# Substitutions in a nanobody designed against a RidA family protein

The target is a RidA family protein from a Spirochaetota bacterium; the sequence used may represent one domain of it.

Target sequence: MPIKHYNFDNLPKGGPYSHLVEAHGFLFISGVIPIDITKNVVIHDDIAKATELVLNNIKLIIENAGSTMQNIVKITVYLKDMEYFQQMNEIYKKFFPSNPPSRTCIGVADLPAGAPIEIDAIAIR

Starting nanobody (VHH): EVQLVESGGGLVQTGDSLRLSCAASGSSFVFLTNAWFRQAPGKQRELVARVEFFDNTEYADFAKVRFTISRDTAKQTVYLQMSSLRPEDTAVYYCAVPYSGETYWGQGTQVTVSS

Co-folded model of the target and the binder:
Amino acid sequence: MPIKHYNFDNLPKGGPYSHLVEAHGFLFISGVIPIDITKNVVIHDDIAKATELVLNNIKLIIENAGSTMQNIVKITVYLKDMEYFQQMNEIYKKFFPSNPPSRTCIGVADLPAGAPIEIDAIAIR
Amino acid sequence: EVQLVESGGGLVQTGDSLRLSCAASGSSFVFLTNAWFRQAPGKQRELVARVEFFDNTEYADFAKVRFTISRDTAKQTVYLQMSSLRPEDTAVYYCAVPYSGETYWGQGTQVTVSS
Repeated sequence: MPIKHYNFDNLPKGGPYSHLVEAHGFLFISGVIPIDITKNVVIHDDIAKATELVLNNIKLIIENAGSTMQNIVKITVYLKDMEYFQQMNEIYKKFFPSNPPSRTCIGVADLPAGAPIEIDAIAIR
Repeated sequence: EVQLVESGGGLVQTGDSLRLSCAASGSSFVFLTNAWFRQAPGKQRELVARVEFFDNTEYADFAKVRFTISRDTAKQTVYLQMSSLRPEDTAVYYCAVPYSGETYWGQGTQVTVSS
């Protein structure tokens, strides 16, 4: 089965990666940081807004590839500061109200563009 | 409300170096695009350098060799390092950011290069 690469002009991309790669019925979504392309900014201090923006952009990526958020099987959350964990969770649960995917959440030293959060995902077709 | 404050200008001699700073203030975000422009007396404002998200840069022809744009996201500050300054570099230097479809400008910092 061929490997398919998806890139979407209306979503931010600034490096040597695809928004999404499909292989063997799996969808691998590159890490998303809270870029608001309409305003031309990275959300920096508001973890609730940042989490919502990241998850909405993941939703757009998945839907543009023909799948849904319910088909996500794995989420990895990278937080600049683990103090964000509870506020991140309050937003996160709105996107996965039932049967949430498996998840890893870790604190990291730094993220691209000084972002407070980054999320990647693996989904099925 | 986007506020940009330039600093680092001054009077220098031909051949000197100078670093300009632009501090962006006042919110929960970092700008994806930052630019420096300059305006000499009697001339139109012209691009000097731009840095895009993920550090893609663009320079005007006169700046390609002598000037470097950079930024420090932690300090929300953009820099213009100018070297080998010449009298024709005399201008007011402005930092600029596009935000929500508009361009926001600082008040400018004067750079004067004497012979």

The target site centres on the strand N40–I43, flanked by loop residues K39, H44 and D45. Nearby lie P12–Y17, I33, I35 and P112–G114. Residues are numbered sequentially along each chain, without an antibody numbering scheme.

All structures are modelled, and every effect on binding is a prediction rather than a measurement. Each mutant is built on and compared with the working design, the best obtained up to that point.

## 1. F31→I

Binder F31, in CDR1, packs against target V41. Under F31→I, interaction with the target is predicted to be disfavoured. The mutant has no reliable bound model; a branched aliphatic side chain may support the loop less well than the ring. F31 stays.

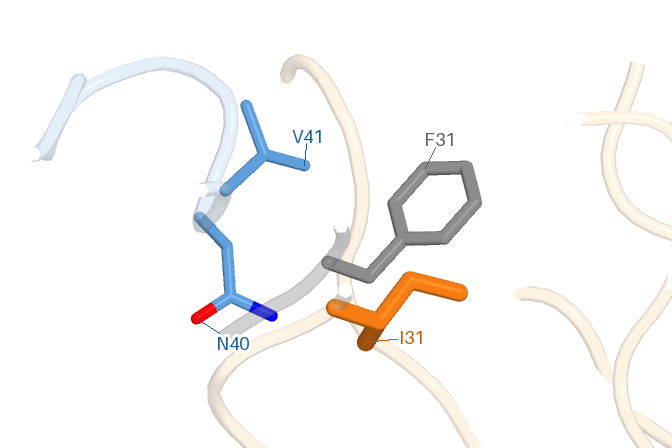
F31→I beside target N40 and V41, with the old side chain gray, the new one orange and target residues blue. The close-ups each come from a single predicted structure, whose polar contacts are dashed; the description keeps to bonds found in a majority of the models.

## 2. S28→R

Binder S28, in CDR1, forms main-chain hydrogen bonds with target H44 and D45 and rests against D45. As a result of S28→R, predicted affinity decreases. No binding mode is well defined. Arginine could in principle pair with D45, but may be too bulky where the backbones approach so closely. It is not retained.

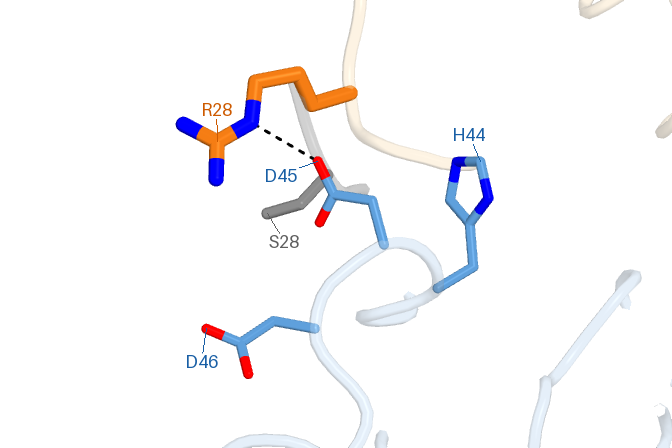
S28→R near target H44, D45 and D46.

## 3. Y99→L

Binder Y99, in CDR3, lies against target K39 and V41. According to the structural model, Y99→L greatly decreases binding. The complex becomes uncertain, suggesting that leucine cannot replace a broad ring covering valine and the aliphatic part of lysine. Y99 stays.

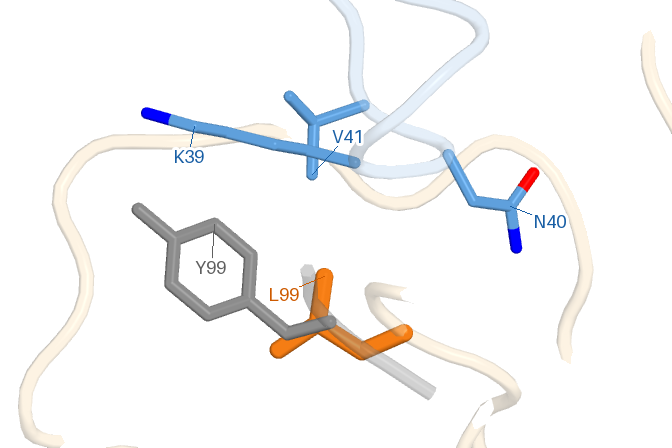
Y99→L with target K39, N40 and V41.

## 4. S28→G, V30→T and G101→K

Binder S28 pairs with the backbone of target H44 and D45, while binder V30 pairs with that of V42 and packs against H44. G101, in CDR3, has no persistent contact. In silico, these substitutions together should raise affinity.

G28 and T30 preserve the backbone pairing, and T30 adds a hydrogen bond to the main chain of target A113. K101 makes no stable contact. Binder F31 loses its packing on V41, and P98 its bond to N40. The new hydroxyl is a plausible contributor, although this mutant cannot apportion credit. All three substitutions enter the working design.

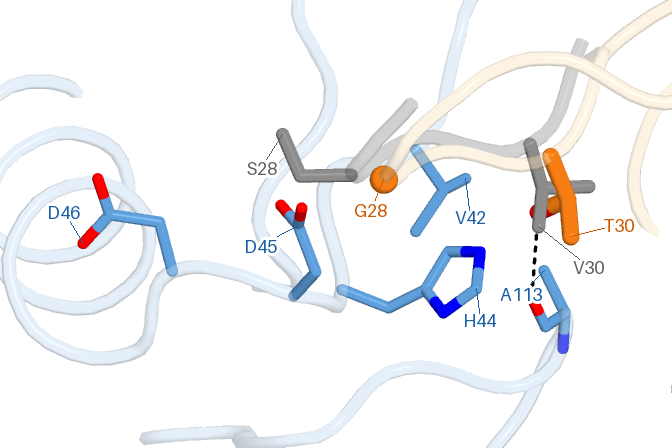
V30→T and S28→G with target V42, H44, D45, D46 and A113.

## 5. F29→Y

Binder F29, in CDR1, packs against target V41. Under F29→Y, the predicted interaction is essentially unaffected. Y29 reaches I43 as well as V41, and binder F31 regains V41, without net benefit. The shared six-membered ring probably does the useful work. F29 is kept.

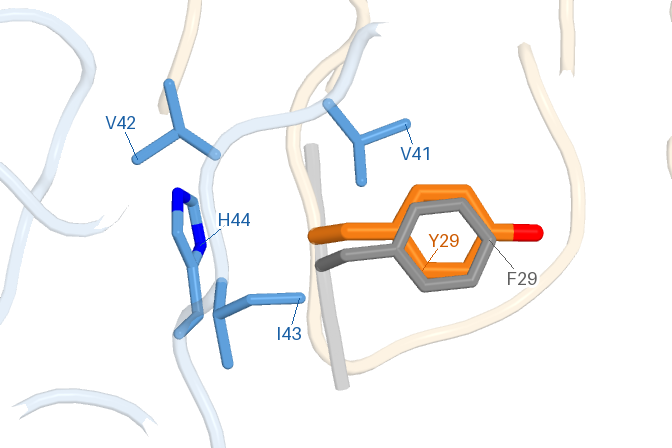
F29→Y alongside target V41, V42, I43 and H44.

## 6. L32→K

Binder L32, in CDR1, sits against target I35, N40 and V41 and pairs with the N40 backbone. As a result of L32→K, computed affinity falls sharply. No dependable arrangement emerges, probably because placing a charge against this largely nonpolar patch is costly. L32 stays.

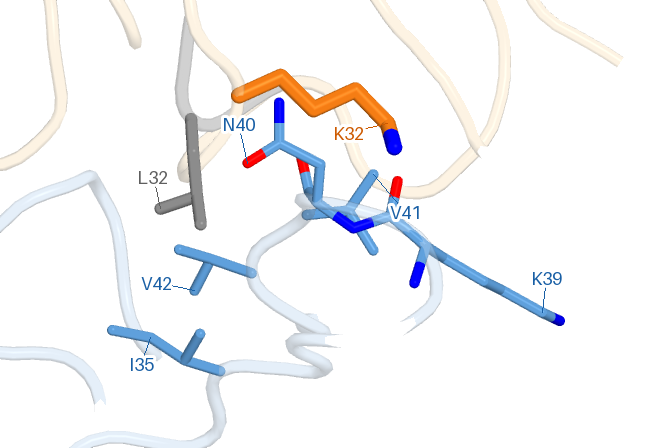
L32→K laid onto the earlier design's pose, with target I35, K39, N40, V41 and V42.

## 7. F29→H

The ring of binder F29 rests on target V41. According to the structural model, F29→H greatly decreases binding. The nanobody has no convincing placement. Since tyrosine is tolerated, aromaticity alone seems insufficient: the smaller, more polar imidazole probably covers valine poorly. The working design is unchanged.

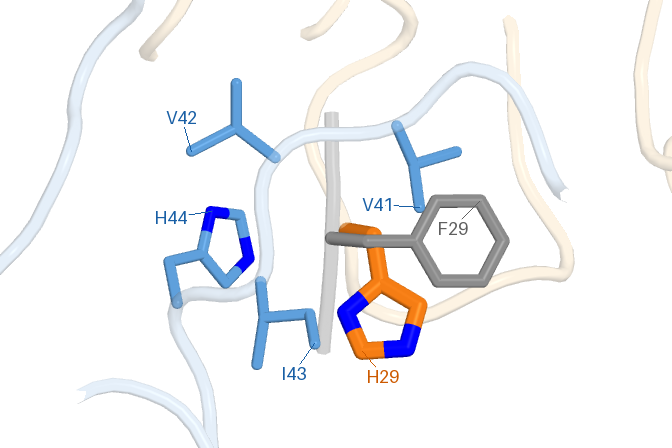
F29→H alongside target V41, V42, I43 and H44.

## 8. G28→S, F31→S and S100→R

Binder G28 makes main-chain hydrogen bonds with target H44 and D45, as does S100, in CDR3, with K39. Binder F31 only grazes N40 and V41. In silico, this combination should lower affinity substantially.

The bound geometry is unresolved. Loss of the F31 ring or an added positive charge near K39 could contribute, but the effects cannot be separated. None of the substitutions is kept.

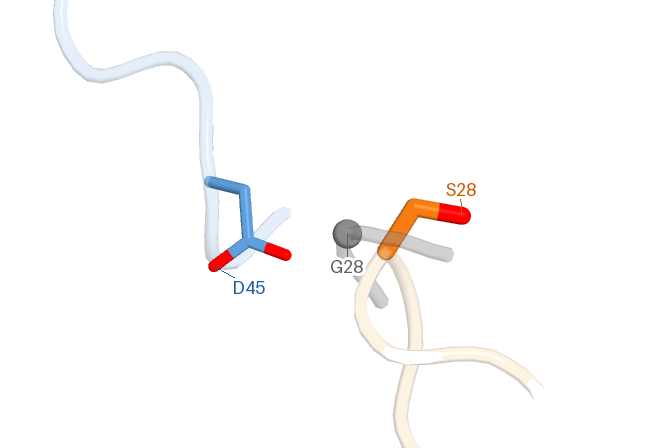
G28→S beside target D45.

## 9. T30→S

Binder T30 pairs with the backbone of target V42 and hydrogen-bonds to the main chain of A113. Under T30→S, the modelled interaction is about the same. S30 keeps the V42 pairing and bonds to H44 instead of A113. This suggests that the methyl group is dispensable and that a hydroxyl has alternative partners here. T30 remains.

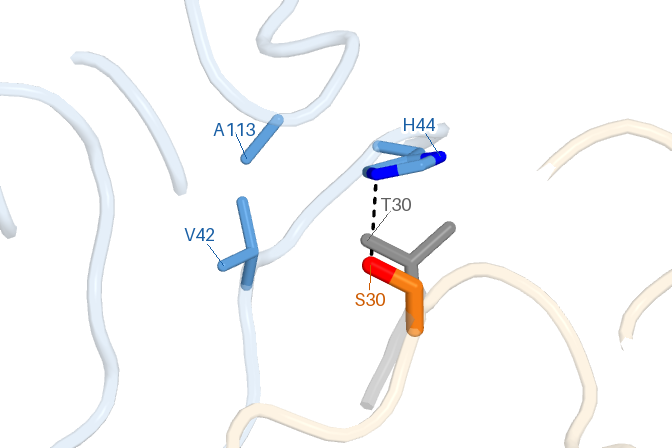
T30→S among target V42, H44 and A113.

## 10. E52→K

Binder E52, in CDR2, has no lasting contact with the target. As a result of E52→K, predicted affinity increases. K52 also lacks a consistent partner, so direct contacts do not explain the gain. Charge reversal might alter longer-range electrostatics or the shape of CDR2. K52 joins the working design.

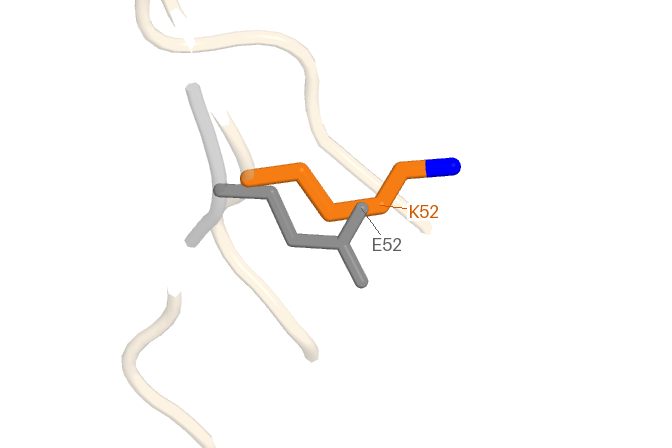
E52→K, with no target residue close enough to be drawn.

## 11. F31→R

Binder F31 makes only marginal contact with target N40 and V41. According to the structural model, F31→R greatly decreases binding. No credible complex is obtained. Together with the isoleucine result, this suggests that the ring helps organise CDR1, a role its sparse contacts would not reveal. F31 stays.

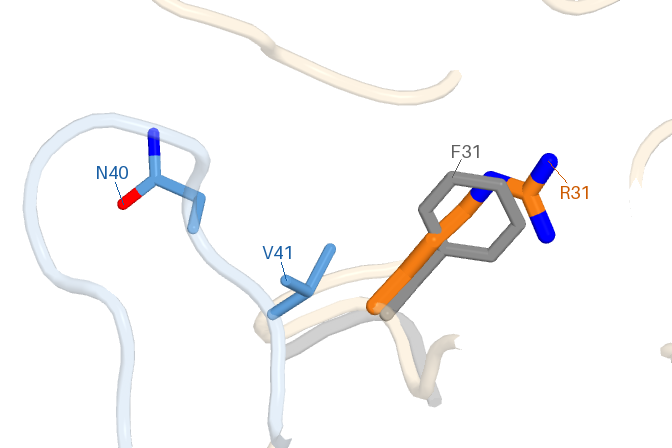
F31→R laid onto the earlier design's pose, beside target N40 and V41.

## 12. T30→R, F31→V and F53→D

In the working design, T30 hydrogen-bonds to target H44 and to the backbones of V42 and A113, while F31 brushes N40 and V41. Binder F53, in CDR2, packs against P12, K13, G14, I33 and I35. In silico, these substitutions should lower affinity markedly.

The mutant cannot be placed reliably. It loses a hydroxyl and two rings and introduces charges at close-fitting positions; any of these could be responsible. It is set aside.

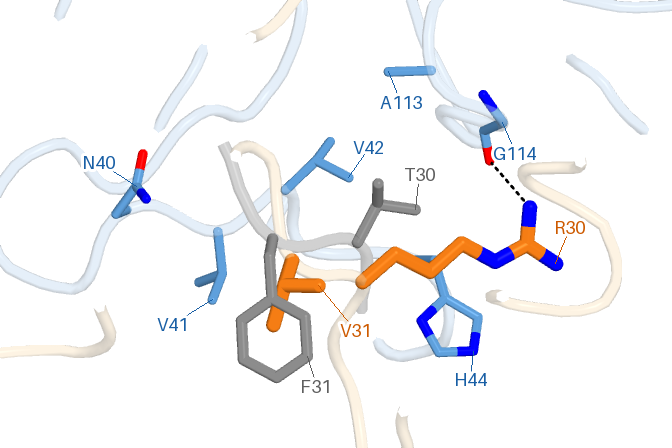
T30→R and F31→V with target N40, V41, V42, H44, A113 and G114.

## 13. F53→A

Binder F53 spans target P12–G14 and the hydrophobic side chains of I33 and I35. Under F53→A, interaction is predicted to be disfavoured. A53 retains packing only with P12. A methyl group apparently cannot fill the space between the loop and the isoleucines, and F53 is kept.

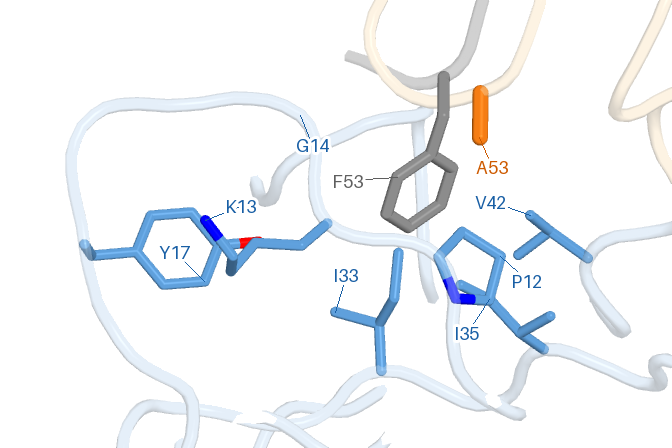
F53→A with target P12, K13, G14, Y17, I33, I35 and V42.

## 14. F53→S

The same binder ring, lying against target P12–G14, I33 and I35, is now exchanged for serine. As a result of F53→S, computed affinity drops steeply. S53 scarcely reaches P12 and G14, and new packing of binder T30 on H44 does not compensate. The larger loss than with alanine suggests that polarity compounds the missing volume. F53 again stays.

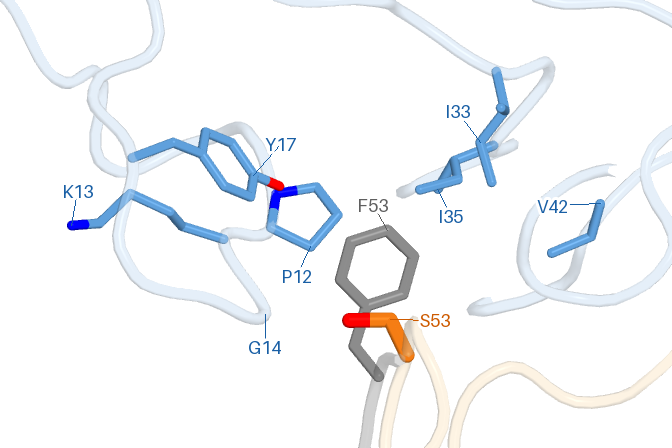
F53→S with target P12, K13, G14, Y17, I33, I35 and V42.

## 15. P98→I

Binder P98, in CDR3, lightly contacts target K39 and N40. According to the structural model, P98→I decreases binding. I98 packs against N40, while binder T30 gains packing on H44 and binder F54 on G15. These additions do not explain the decline; proline may hold the neighbouring Y99 and S100 in position. P98 is retained.

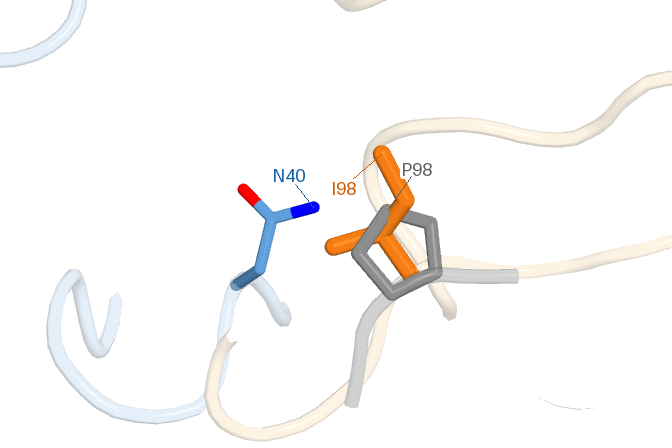
P98→I beside target N40.

## 16. G28→V, F29→S and T30→V

Binder G28 pairs with the backbone of target H44, F29 covers V41, and T30 hydrogen-bonds to V42, H44 and A113. In silico, this set should lower affinity considerably.

The model settles on no clear binding mode. Crowding at position 28, loss of the ring at 29 and loss of the hydroxyl at 30 are all possible causes. The working design is unchanged.

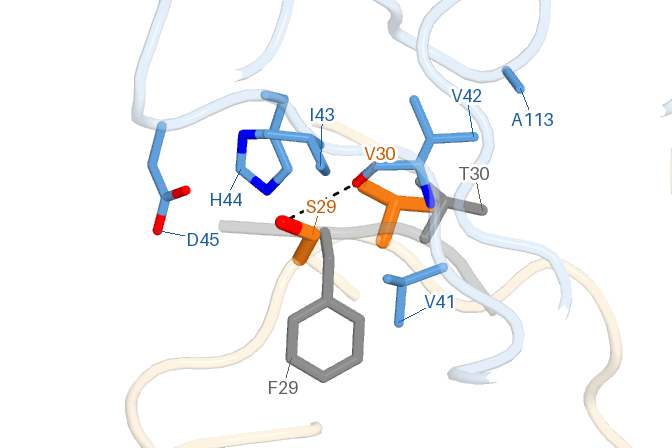
T30→V and F29→S with target V41, V42, I43, H44, D45 and A113.

## 17. N56→Q

Binder N56, in CDR2, hydrogen-bonds to the backbone of target G14. Under N56→Q, interaction is predicted to be favoured. Q56 packs against G14 and G15 and bonds to the G15 backbone instead. Binder T30 adds a main-chain bond to H44 and packing on A113, and binder L32 reaches P12.

Glycines leave their backbone exposed, and the extra methylene probably lets the amide lie along this loop while still bonding to it. Q56 is carried forward.

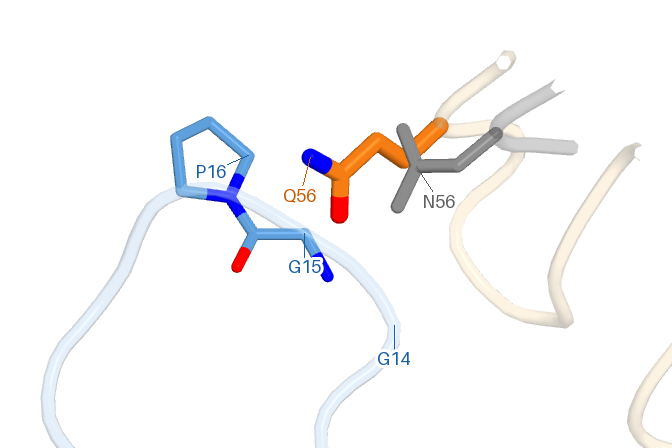
N56→Q against target G14, G15 and P16.

## 18. T30→V

Binder T30 hydrogen-bonds to target H44 and the backbones of V42 and A113, and also packs against A113. As a result of T30→V, predicted affinity decreases sharply.

V30 keeps the V42 pairing and packs on that residue, but the links to H44 and A113 disappear. Packing is also lost from binder L32 to P12, K52 to G14 and F54 to I33. Because valine resembles threonine in shape and serine is tolerated, the hydroxyl appears to be the important feature. T30 stays.

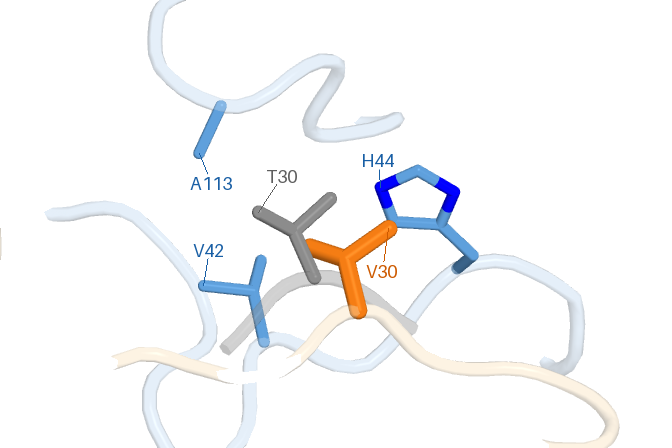
T30→V among target V42, H44 and A113.

## Final design and preferences of the site

The best design overall is mutant 17, carrying S28→G, V30→T, E52→K, N56→Q and G101→K. It is predicted to bind far better than the starting nanobody, with moderate confidence in the modelled interface.

Final sequence: EVQLVESGGGLVQTGDSLRLSCAASGSGFTFLTNAWFRQAPGKQRELVARVKFFDQTEYADFAKVRFTISRDTAKQTVYLQMSSLRPEDTAVYYCAVPYSKETYWGQGTQVTVSS

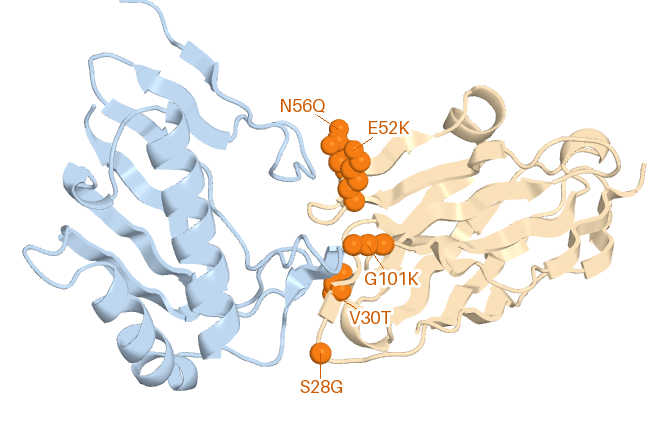
The final complex, with the target pale blue, the binder pale orange and side chains that differ from the start shown as orange spheres.

The predictions favour a binder that pairs its backbone with the target strand and its flanks: G28 with H44, T30 with V42, L32 with N40 and S100 with K39. Along this stretch they favour a small residue at binder position 28, threonine or serine at 30, and hydrophobic leucine at 32. Target V41 is best covered by phenylalanine or tyrosine at 29 and tyrosine at 99. Binder F31 and P98 are preferred despite little direct contact, possibly as loop supports.

At the target's P12–G15 loop, the models favour a large hydrophobic ring at binder position 53 and glutamine at 56. Lysine is preferred to glutamate at 52, for uncertain reasons. Binder F54, against G14, Y17, I33 and P112, and framework T73, against A113, complete the interface but are untested.

The predictions argue against arginine at binder position 28 or 31, isoleucine at 31 or 98, histidine at 29, lysine at 32, leucine at 99, small side chains at 53, and removal of the hydroxyl at 30.